Target, a DUF86 domain-containing protein from Methanosarcina acetivorans (the sequence may be one domain of it): MRQEVIDKLELLEGYIAVLKDLQQYSFEEIEQNYVLRGAVERYLQISLECMLDIGEIIISMEKIKRPQSYKEIFRTLGENGILPETFARKIEPAVGFRNILVHMYAKVEVDKLYEKLQNGIEDMEDFIEYVARFLAERED
Starting binder, an 83-residue minibinder: SDLFRAKELSFDEFMDAIDELVRLVKEEGAFEDESPFEIEDALMDYVLAYAELLTDEDGEMILRIDLDGTDEEIARRFIRARQ

In silico complex, binder last:
Amino acid sequence: MRQEVIDKLELLEGYIAVLKDLQQYSFEEIEQNYVLRGAVERYLQISLECMLDIGEIIISMEKIKRPQSYKEIFRTLGENGILPETFARKIEPAVGFRNILVHMYAKVEVDKLYEKLQNGIEDMEDFIEYVARFLAERED
Amino acid sequence: SDLFRAKELSFDEFMDAIDELVRLVKEEGAFEDESPFEIEDALMDYVLAYAELLTDEDGEMILRIDLDGTDEEIARRFIRARQ
């Protein structure tokens, strides 16, 4: 399970690298190019899903009570000290955004996709750092 | 109660309402072999068909939803539609 978390952190780093490359495009370039818009949507979605997957694996690895909903994953990580509780609460709305990307295909306005692209990646990087720090502390 | 009748919900409020619907579906004894995440996703699909994605005055995304019925009626309709 520890190695599975490490492997998924590497995947998430790769997804973030793609999102960072997409940040170089202007709002107008993304608005006018369906392929770029689709890439932004897809990589935001799979990055958020990867974070949820990592959370579920850690909960299982630490023998914490299995969550019954996606929202419970980040809250459970915060309550059990894997993430700072304030950070866990900060990122809980990302579950809602992931659900919109999955269930309301093509309904998200380009300005919201652009905002998440420009402003949402730092939280994903912070997530990686907290999880990596947690794994290092539990190595022994 | 009426979780989704003429409501404007934050994502956090929407997720709480979906969690309540999941509980009601489970109380009916439906889909006991399915993952709770699968039921949650399916309920979101069902409810979000009646939703509009908006921006509030603070620039935050919200959902405007108008789905008729009490929570229990919605849960039973969902079970019937999914079976």

The site on the target is largely helical. Glu56 lies on one helix, Tyr70, Lys71 and Ile73 on another, and Val95, Gly96, Arg98, Asn99, Ile100 and His103 further along the chain, with Lys107 and Lys112 beyond. Loops supply Arg66, Pro67, Gln68, Ser69, Met104 and Glu109. The surface therefore mixes greasy patches with positively charged and hydrogen-bonding groups.

The starting binder met it with two helices and a pair of strands. On helix 1, Phe11 packed on target Gly96, Phe97 and Ile100, and Asp16 formed a salt bridge with target Lys71. On helix 2, Phe37 and Glu40 covered the Ser69–Tyr70 region, Asp41 paired with target Arg98 and hydrogen-bonded to Tyr70 and His103, and Met44, Asp45 and Leu48 continued along His103 and its neighbors. Strand residues Leu53, Met61 and Leu63 added apolar contacts. All structures and binding outcomes here were computed by a structure prediction model, not measured, and real binding may differ.

Affinity annotation (phenylalanine in place of Met44): a predicted decline from the starting binder, which stayed the template. Met44, on helix 2, had packed on target Asn99 and His103. The phenylalanine variant gave no reliable modelled pose, so its contacts cannot explain the decline. The larger, rigid ring may have been hard to accommodate in this background.

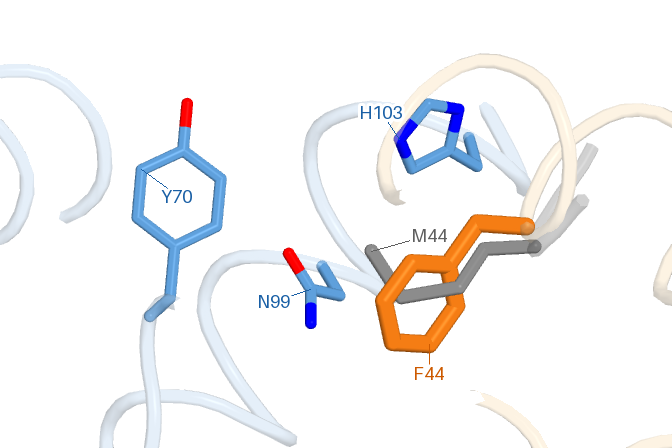
Phenylalanine in place of Met44, with the old side chain in gray, the new one in orange and target residues Tyr70, Asn99 and His103 in blue. Only one of the repeated predictions is pictured each time, with dashes for its possible hydrogen bonds; a bond that most other predictions lack is treated as absent in the text.

Here's what glutamate in place of Met15 did to this binder: it raised predicted affinity by a large margin, and the variant became the template. Met15, on helix 1, had made only marginal contact with target Lys71 and Asn99. The glutamate side chain hydrogen-bonded to the backbone of target Gly96, while Phe37 lost its packing on Gln68. A polar, negatively charged group probably suited this spot, close to a lysine, better than an apolar one.

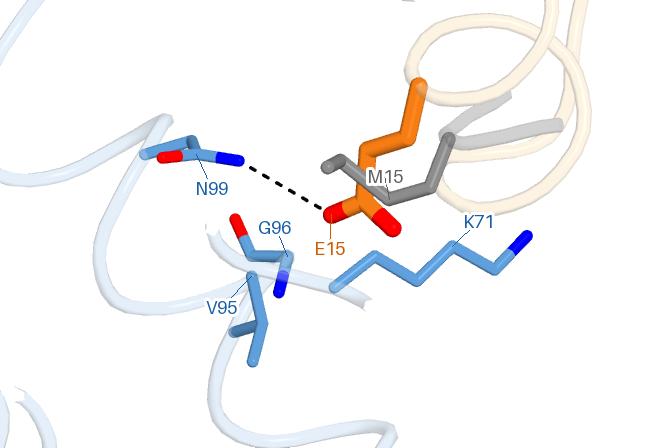
Glutamate in place of Met15, shown with target residues Lys71, Val95, Gly96 and Asn99.

Here tryptophan in place of Leu53 kept predicted binding about steady, and the template was retained. Leu53, on strand 2, had packed on target Ile100, Met104, Lys107 and Val108; the tryptophan kept only Met104 and Lys107. Phe11 gained packing on Asn99 and Met104, but Glu15 exchanged its hydrogen bond to Gly96 for packing on Lys71, and Gly59 lost its backbone hydrogen bond to Lys112. These gains and losses may have roughly offset one another.

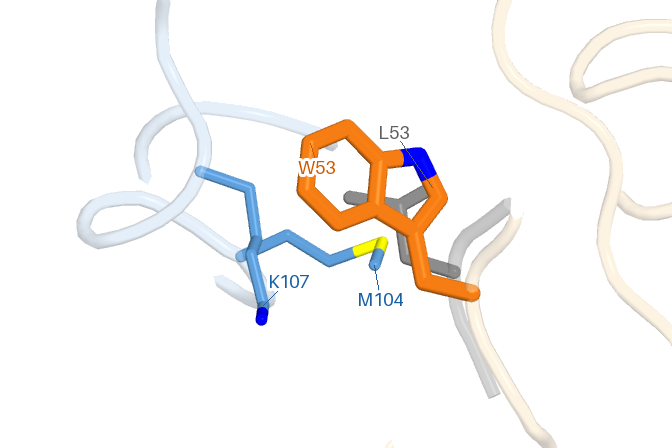
Tryptophan in place of Leu53, with the old binder laid onto the new pose and target residues Met104 and Lys107 drawn.

The grip of the variant with lysine in place of Leu63 was predicted to be looser than before, so the template did not change. Leu63, on strand 3, had packed on target Ile100 and Met104, and the lysine kept only Met104. Glu15 gained a salt bridge with Lys71, yet Leu53 lost its packing on Val108. A charged side chain was probably a poor replacement for an apolar one beside isoleucine and methionine.

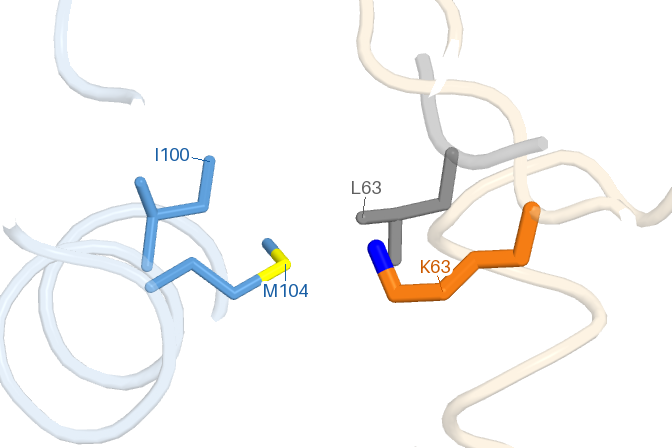
Lysine in place of Leu63, shown with target residues Ile100 and Met104.

What happened to predicted binding with tryptophan in place of Glu15 was that it went down, and by a large margin; the glutamate template stood. The glutamate side chain had hydrogen-bonded to the backbone of target Gly96. With tryptophan, no dependable pose was modelled. The likely cost was the loss of a compact negative charge in favor of a bulky, mostly apolar group.

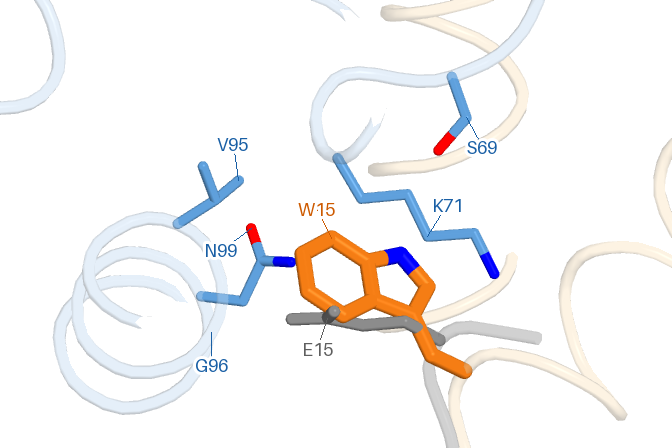
Tryptophan in place of Glu15, shown with target residues Ser69, Lys71, Val95, Gly96 and Asn99.

With valine in place of Leu53, predicted binding to the target went up, and this variant became the new template. The valine packed on target Met104 and Lys107, giving up Leu53's contacts with Ile100 and Val108. Around it, Phe11 gained packing on Asn99 and Met104, and Glu15 packed on Lys71 but lost its hydrogen bond to Gly96. The tryptophan variant had shown the same changes without a clear gain, so contacts alone do not explain the improvement; valine's smaller size may have helped.

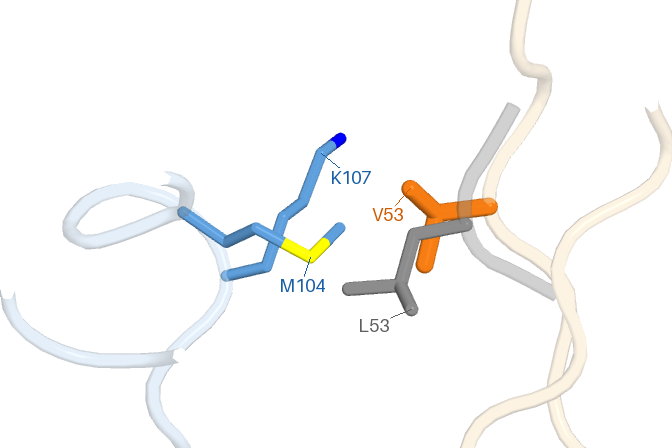
Valine in place of Leu53, with the old binder laid onto the new pose and target residues Met104 and Lys107 drawn.

Affinity annotation (phenylalanine in place of Leu48): a predicted decline from the template, which was kept. Leu48, on helix 2, had packed on target Met104, and phenylalanine did the same. The losses lay elsewhere: Glu15 no longer reached Lys71, and Asp19 lost its hydrogen bond to Ser69. New packing by Phe14 on Met104 and Asp45 on His103 did not make up for them. The bulkier ring may have shifted the helices slightly.

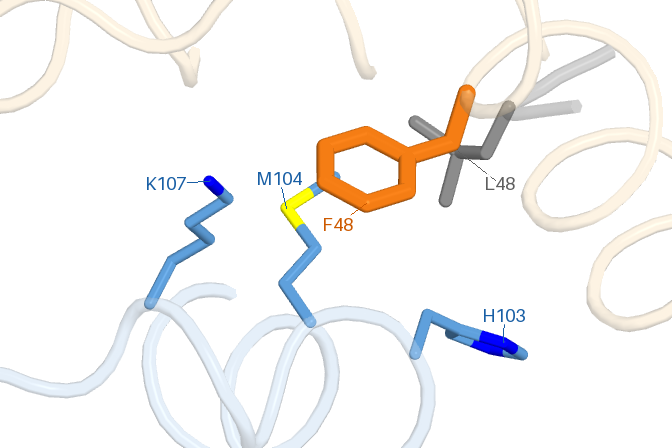
Phenylalanine in place of Leu48, shown with target residues His103, Met104 and Lys107.

Here's what aspartate in place of Phe37 did to this binder: it lowered predicted affinity severely, and the template remained. Phe37, on helix 2, had packed on target Glu56, Pro67, Ser69, Tyr70 and Ile73. The aspartate variant had no trustworthy pose. A small charged group cannot replace the apolar surface of a phenylalanine, and its negative charge would probably be unwelcome near Glu56.

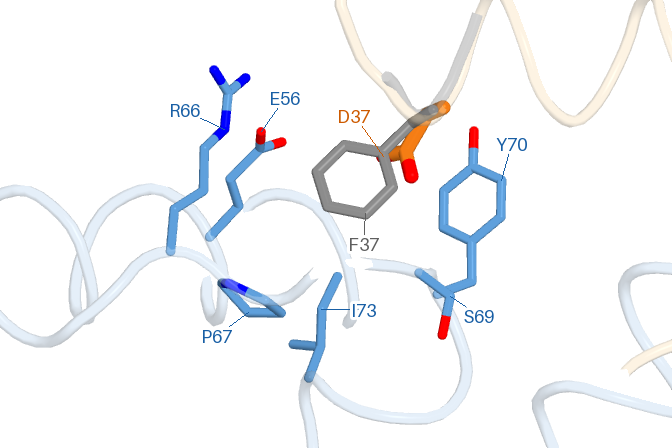
Aspartate in place of Phe37, laid onto the earlier design's pose, with target residues Glu56, Arg66, Pro67, Ser69, Tyr70 and Ile73 drawn.

Here alanine in place of Phe4 kept predicted binding about steady, and the template was unchanged. Position 4 lies in a loop and had no lasting contact with the target before or after. Asp19 lost its hydrogen bond to Ser69 and Leu63 its packing on Met104, but neither loss came with a clear change in the prediction.

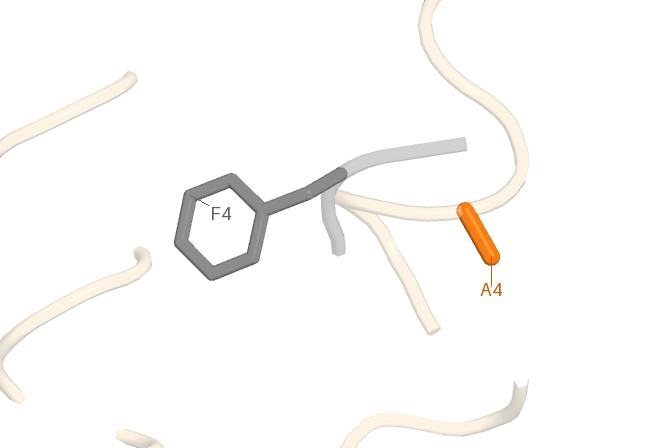
Alanine in place of Phe4, a position with no target residue close enough to be drawn.

The grip of the variant with proline in place of Glu15 was predicted to be far looser than before, and the template kept its glutamate. In this template, Glu15 packed on and formed a salt bridge with target Lys71, and hydrogen-bonded to Asn99. Proline gave no confident modelled pose. It removes the charge and is also prone to disrupt a helix, so either effect could have contributed.

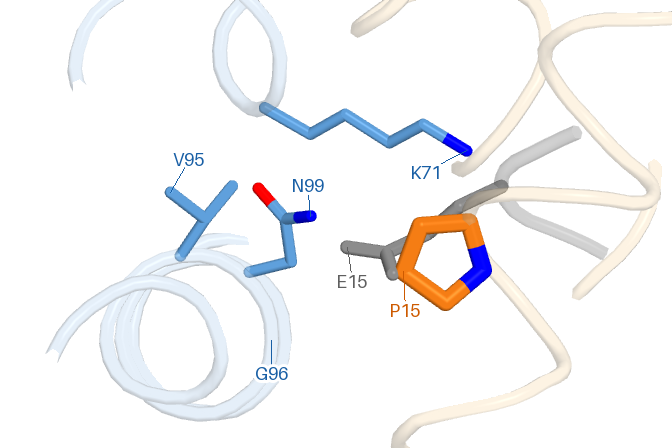
Proline in place of Glu15, shown with target residues Lys71, Val95, Gly96 and Asn99.

What happened to predicted binding with phenylalanine in place of Met44, now in a template carrying Glu15 and Val53, was that it went up, and the variant became the template. Phenylalanine packed on target Asn99 and His103, as methionine had. Leu48 also packed on His103, although Asp19 lost its hydrogen bond to Ser69 and Leu63 its packing on Met104. The same substitution had fared worse in the starting binder, so its effect depended on background; which of the two earlier changes mattered was not isolated.

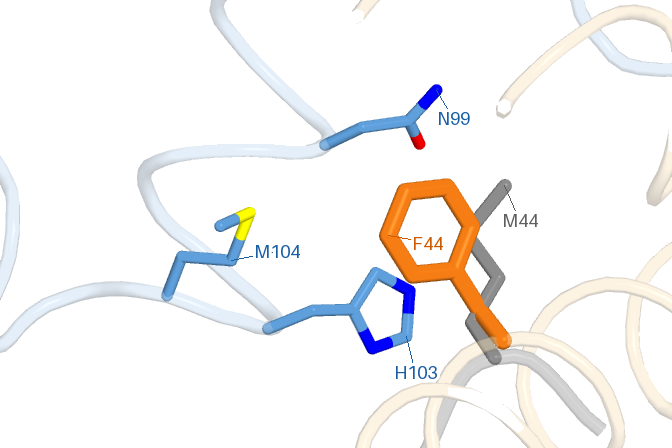
Phenylalanine in place of Met44, shown with target residues Asn99, His103 and Met104.

With alanine in place of Ser35, predicted binding to the target went down, and the template was kept. Ser35, in the loop before helix 2, had only grazed target Arg66, and alanine had no lasting contact. The neighboring Pro36 also lost its packing on Arg66 and Gln68. The loss of serine's polar group may have altered how this loop sat.

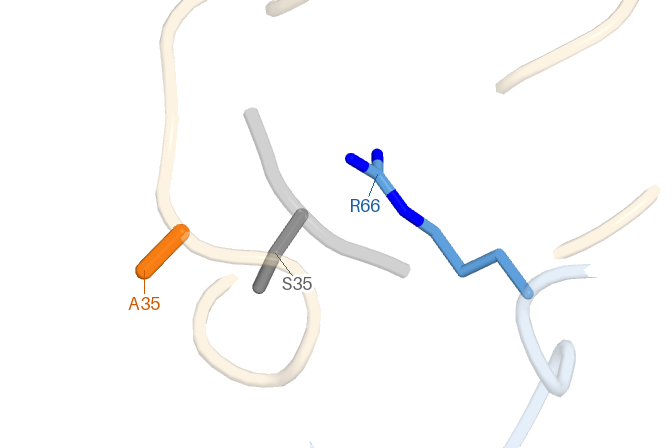
Alanine in place of Ser35, shown with target residue Arg66.

Affinity annotation (arginine in place of Thr55): no clear predicted departure from the template, which carried on. Thr55, on strand 2, had no steady contact. Arginine formed a salt bridge with target Glu109 and hydrogen-bonded to the backbone of Lys107. The contacts do not explain why this brought no gain, though the nearby lysine's positive charge may have worked against it.

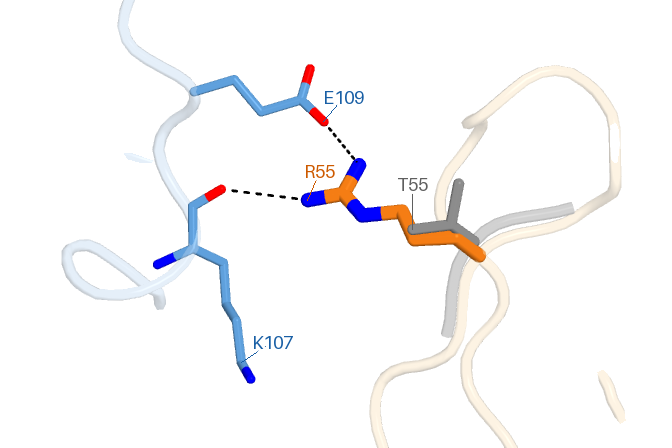
Arginine in place of Thr55, shown with target residues Lys107 and Glu109.

Here's what serine in place of Phe44 did to this binder: it lowered predicted affinity by a large margin, leaving phenylalanine in the template. Serine packed on target His103 but no longer on Asn99. Phe11 and Met61 lost packing on Met104, and Glu15 exchanged its salt bridge with Lys71 for a hydrogen bond to the backbone of Gly96. Serine was probably too small and polar to fill the space.

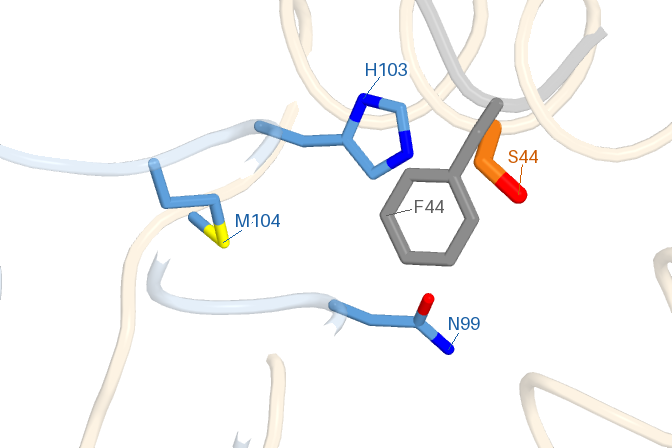
Serine in place of Phe44, shown with target residues Asn99, His103 and Met104.

Here aspartate in place of Leu54 kept predicted binding about steady, and the template did not change. Position 54, on strand 2, had no steady target contact with either side chain, which fits the muted outcome.

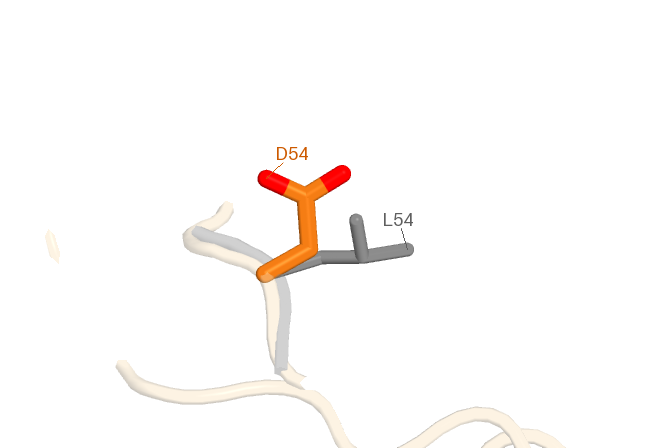
Aspartate in place of Leu54, a position with no target residue close enough to be drawn.

The grip of the variant with methionine in place of Phe11 was predicted to be about as tight as before, and the template was retained. Phe11, on helix 1, had packed on target Gly96, Asn99, Ile100 and Met104; methionine kept only Ile100. The Asp12 backbone gained a hydrogen bond to Lys71, the Glu15 side chain one to the backbone of Gly96, and Glu60 a salt bridge with Lys112. These polar gains may have balanced the lost packing.

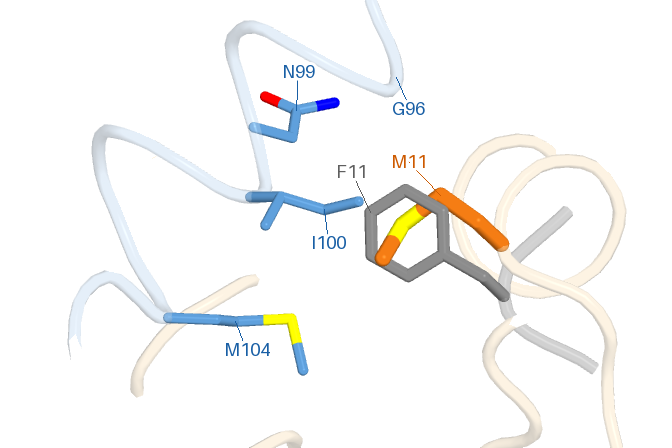
Methionine in place of Phe11, shown with target residues Gly96, Asn99, Ile100 and Met104.

What happened to predicted binding with histidine in place of Asp41 was that it went down steeply, and the template kept its aspartate. Asp41, on helix 2, had formed a salt bridge with target Arg98 and hydrogen-bonded to Tyr70 and His103. The histidine variant yielded no reliable pose. Losing the negative charge opposite Arg98 was the likely cost.

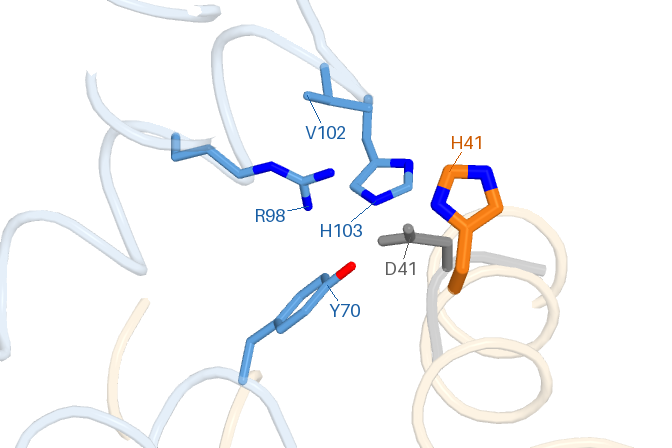
Histidine in place of Asp41, shown with target residues Tyr70, Arg98, Val102 and His103.

With lysine in place of Asp41, predicted binding to the target also went down steeply, and the template stood. The same salt bridge and hydrogen bonds were at stake, and again no firm pose emerged. Lysine reverses the charge, so it would be expected to repel Arg98.

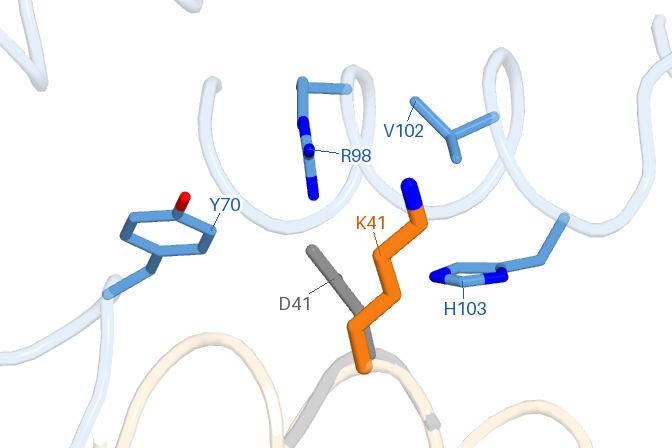
Lysine in place of Asp41, shown with target residues Tyr70, Arg98, Val102 and His103.

Affinity annotation (leucine in place of Phe11): a predicted improvement over the template, which this variant replaced. Leucine packed on target Gly96 and Ile100, giving up Asn99 and Met104. Phe44 gained packing on Met104, Met61 gained packing on Ile100, and the Asp12 backbone hydrogen-bonded to Lys71. That last bond had also appeared with methionine, without a clear gain, so it is unlikely to be the whole reason. Leucine's smaller bulk may have let its neighbors pack closer.

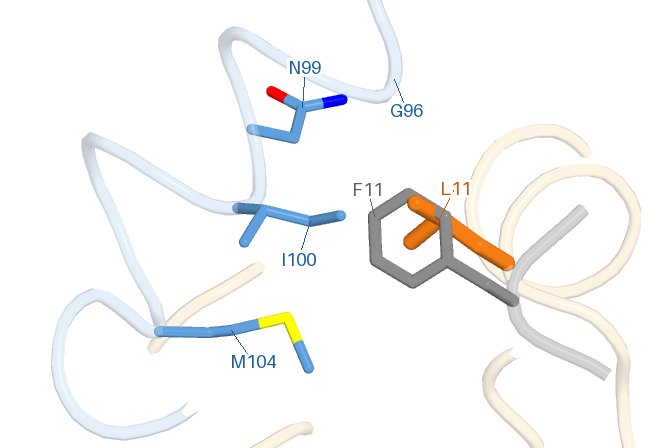
Leucine in place of Phe11, shown with target residues Gly96, Asn99, Ile100 and Met104.

The best design overall was this last variant, carrying Leu11, Glu15, Phe44 and Val53, with predicted binding far better than that of the starting binder.

Final binder: SDLFRAKELSLDEFEDAIDELVRLVKEEGAFEDESPFEIEDALFDYVLAYAEVLTDEDGEMILRIDLDGTDEEIARRFIRARQ

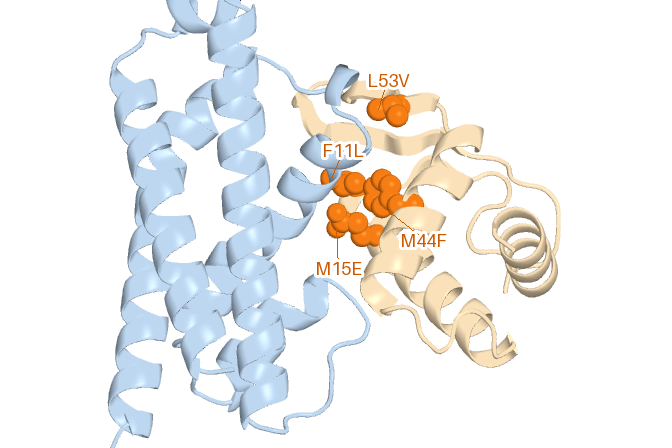
The whole final complex, with the target in pale blue, the binder in pale orange and the side chains that differ from the start as orange spheres.

Taken together, the predictions favor a binder that matches this target's mixture of charge and grease. Position 41 should carry aspartate, facing Arg98, Tyr70 and His103; neither histidine nor lysine was tolerated. Position 15 favors glutamate, near Lys71, Gly96 and Asn99, over methionine, tryptophan or proline. Position 37 calls for a large apolar side chain against Pro67, Tyr70 and Ile73, and aspartate there should be avoided.

The remaining apolar positions depend on size and shape. Leucine was favored over phenylalanine or methionine at 11, and over phenylalanine at 48. Valine was favored over leucine at 53, where tryptophan brought no clear gain, and leucine over lysine at 63. Phenylalanine at 44 was favored over serine, but its advantage over methionine appeared only after positions 15 and 53 had changed. Serine is the safer choice at 35. Positions 4, 54 and 55 tolerated the changes tried, and the new salt bridge at 55 brought no clear benefit. Asp16, Glu40 and Asp45 also make polar contacts in the final model, but they were never varied, so their importance remains untested.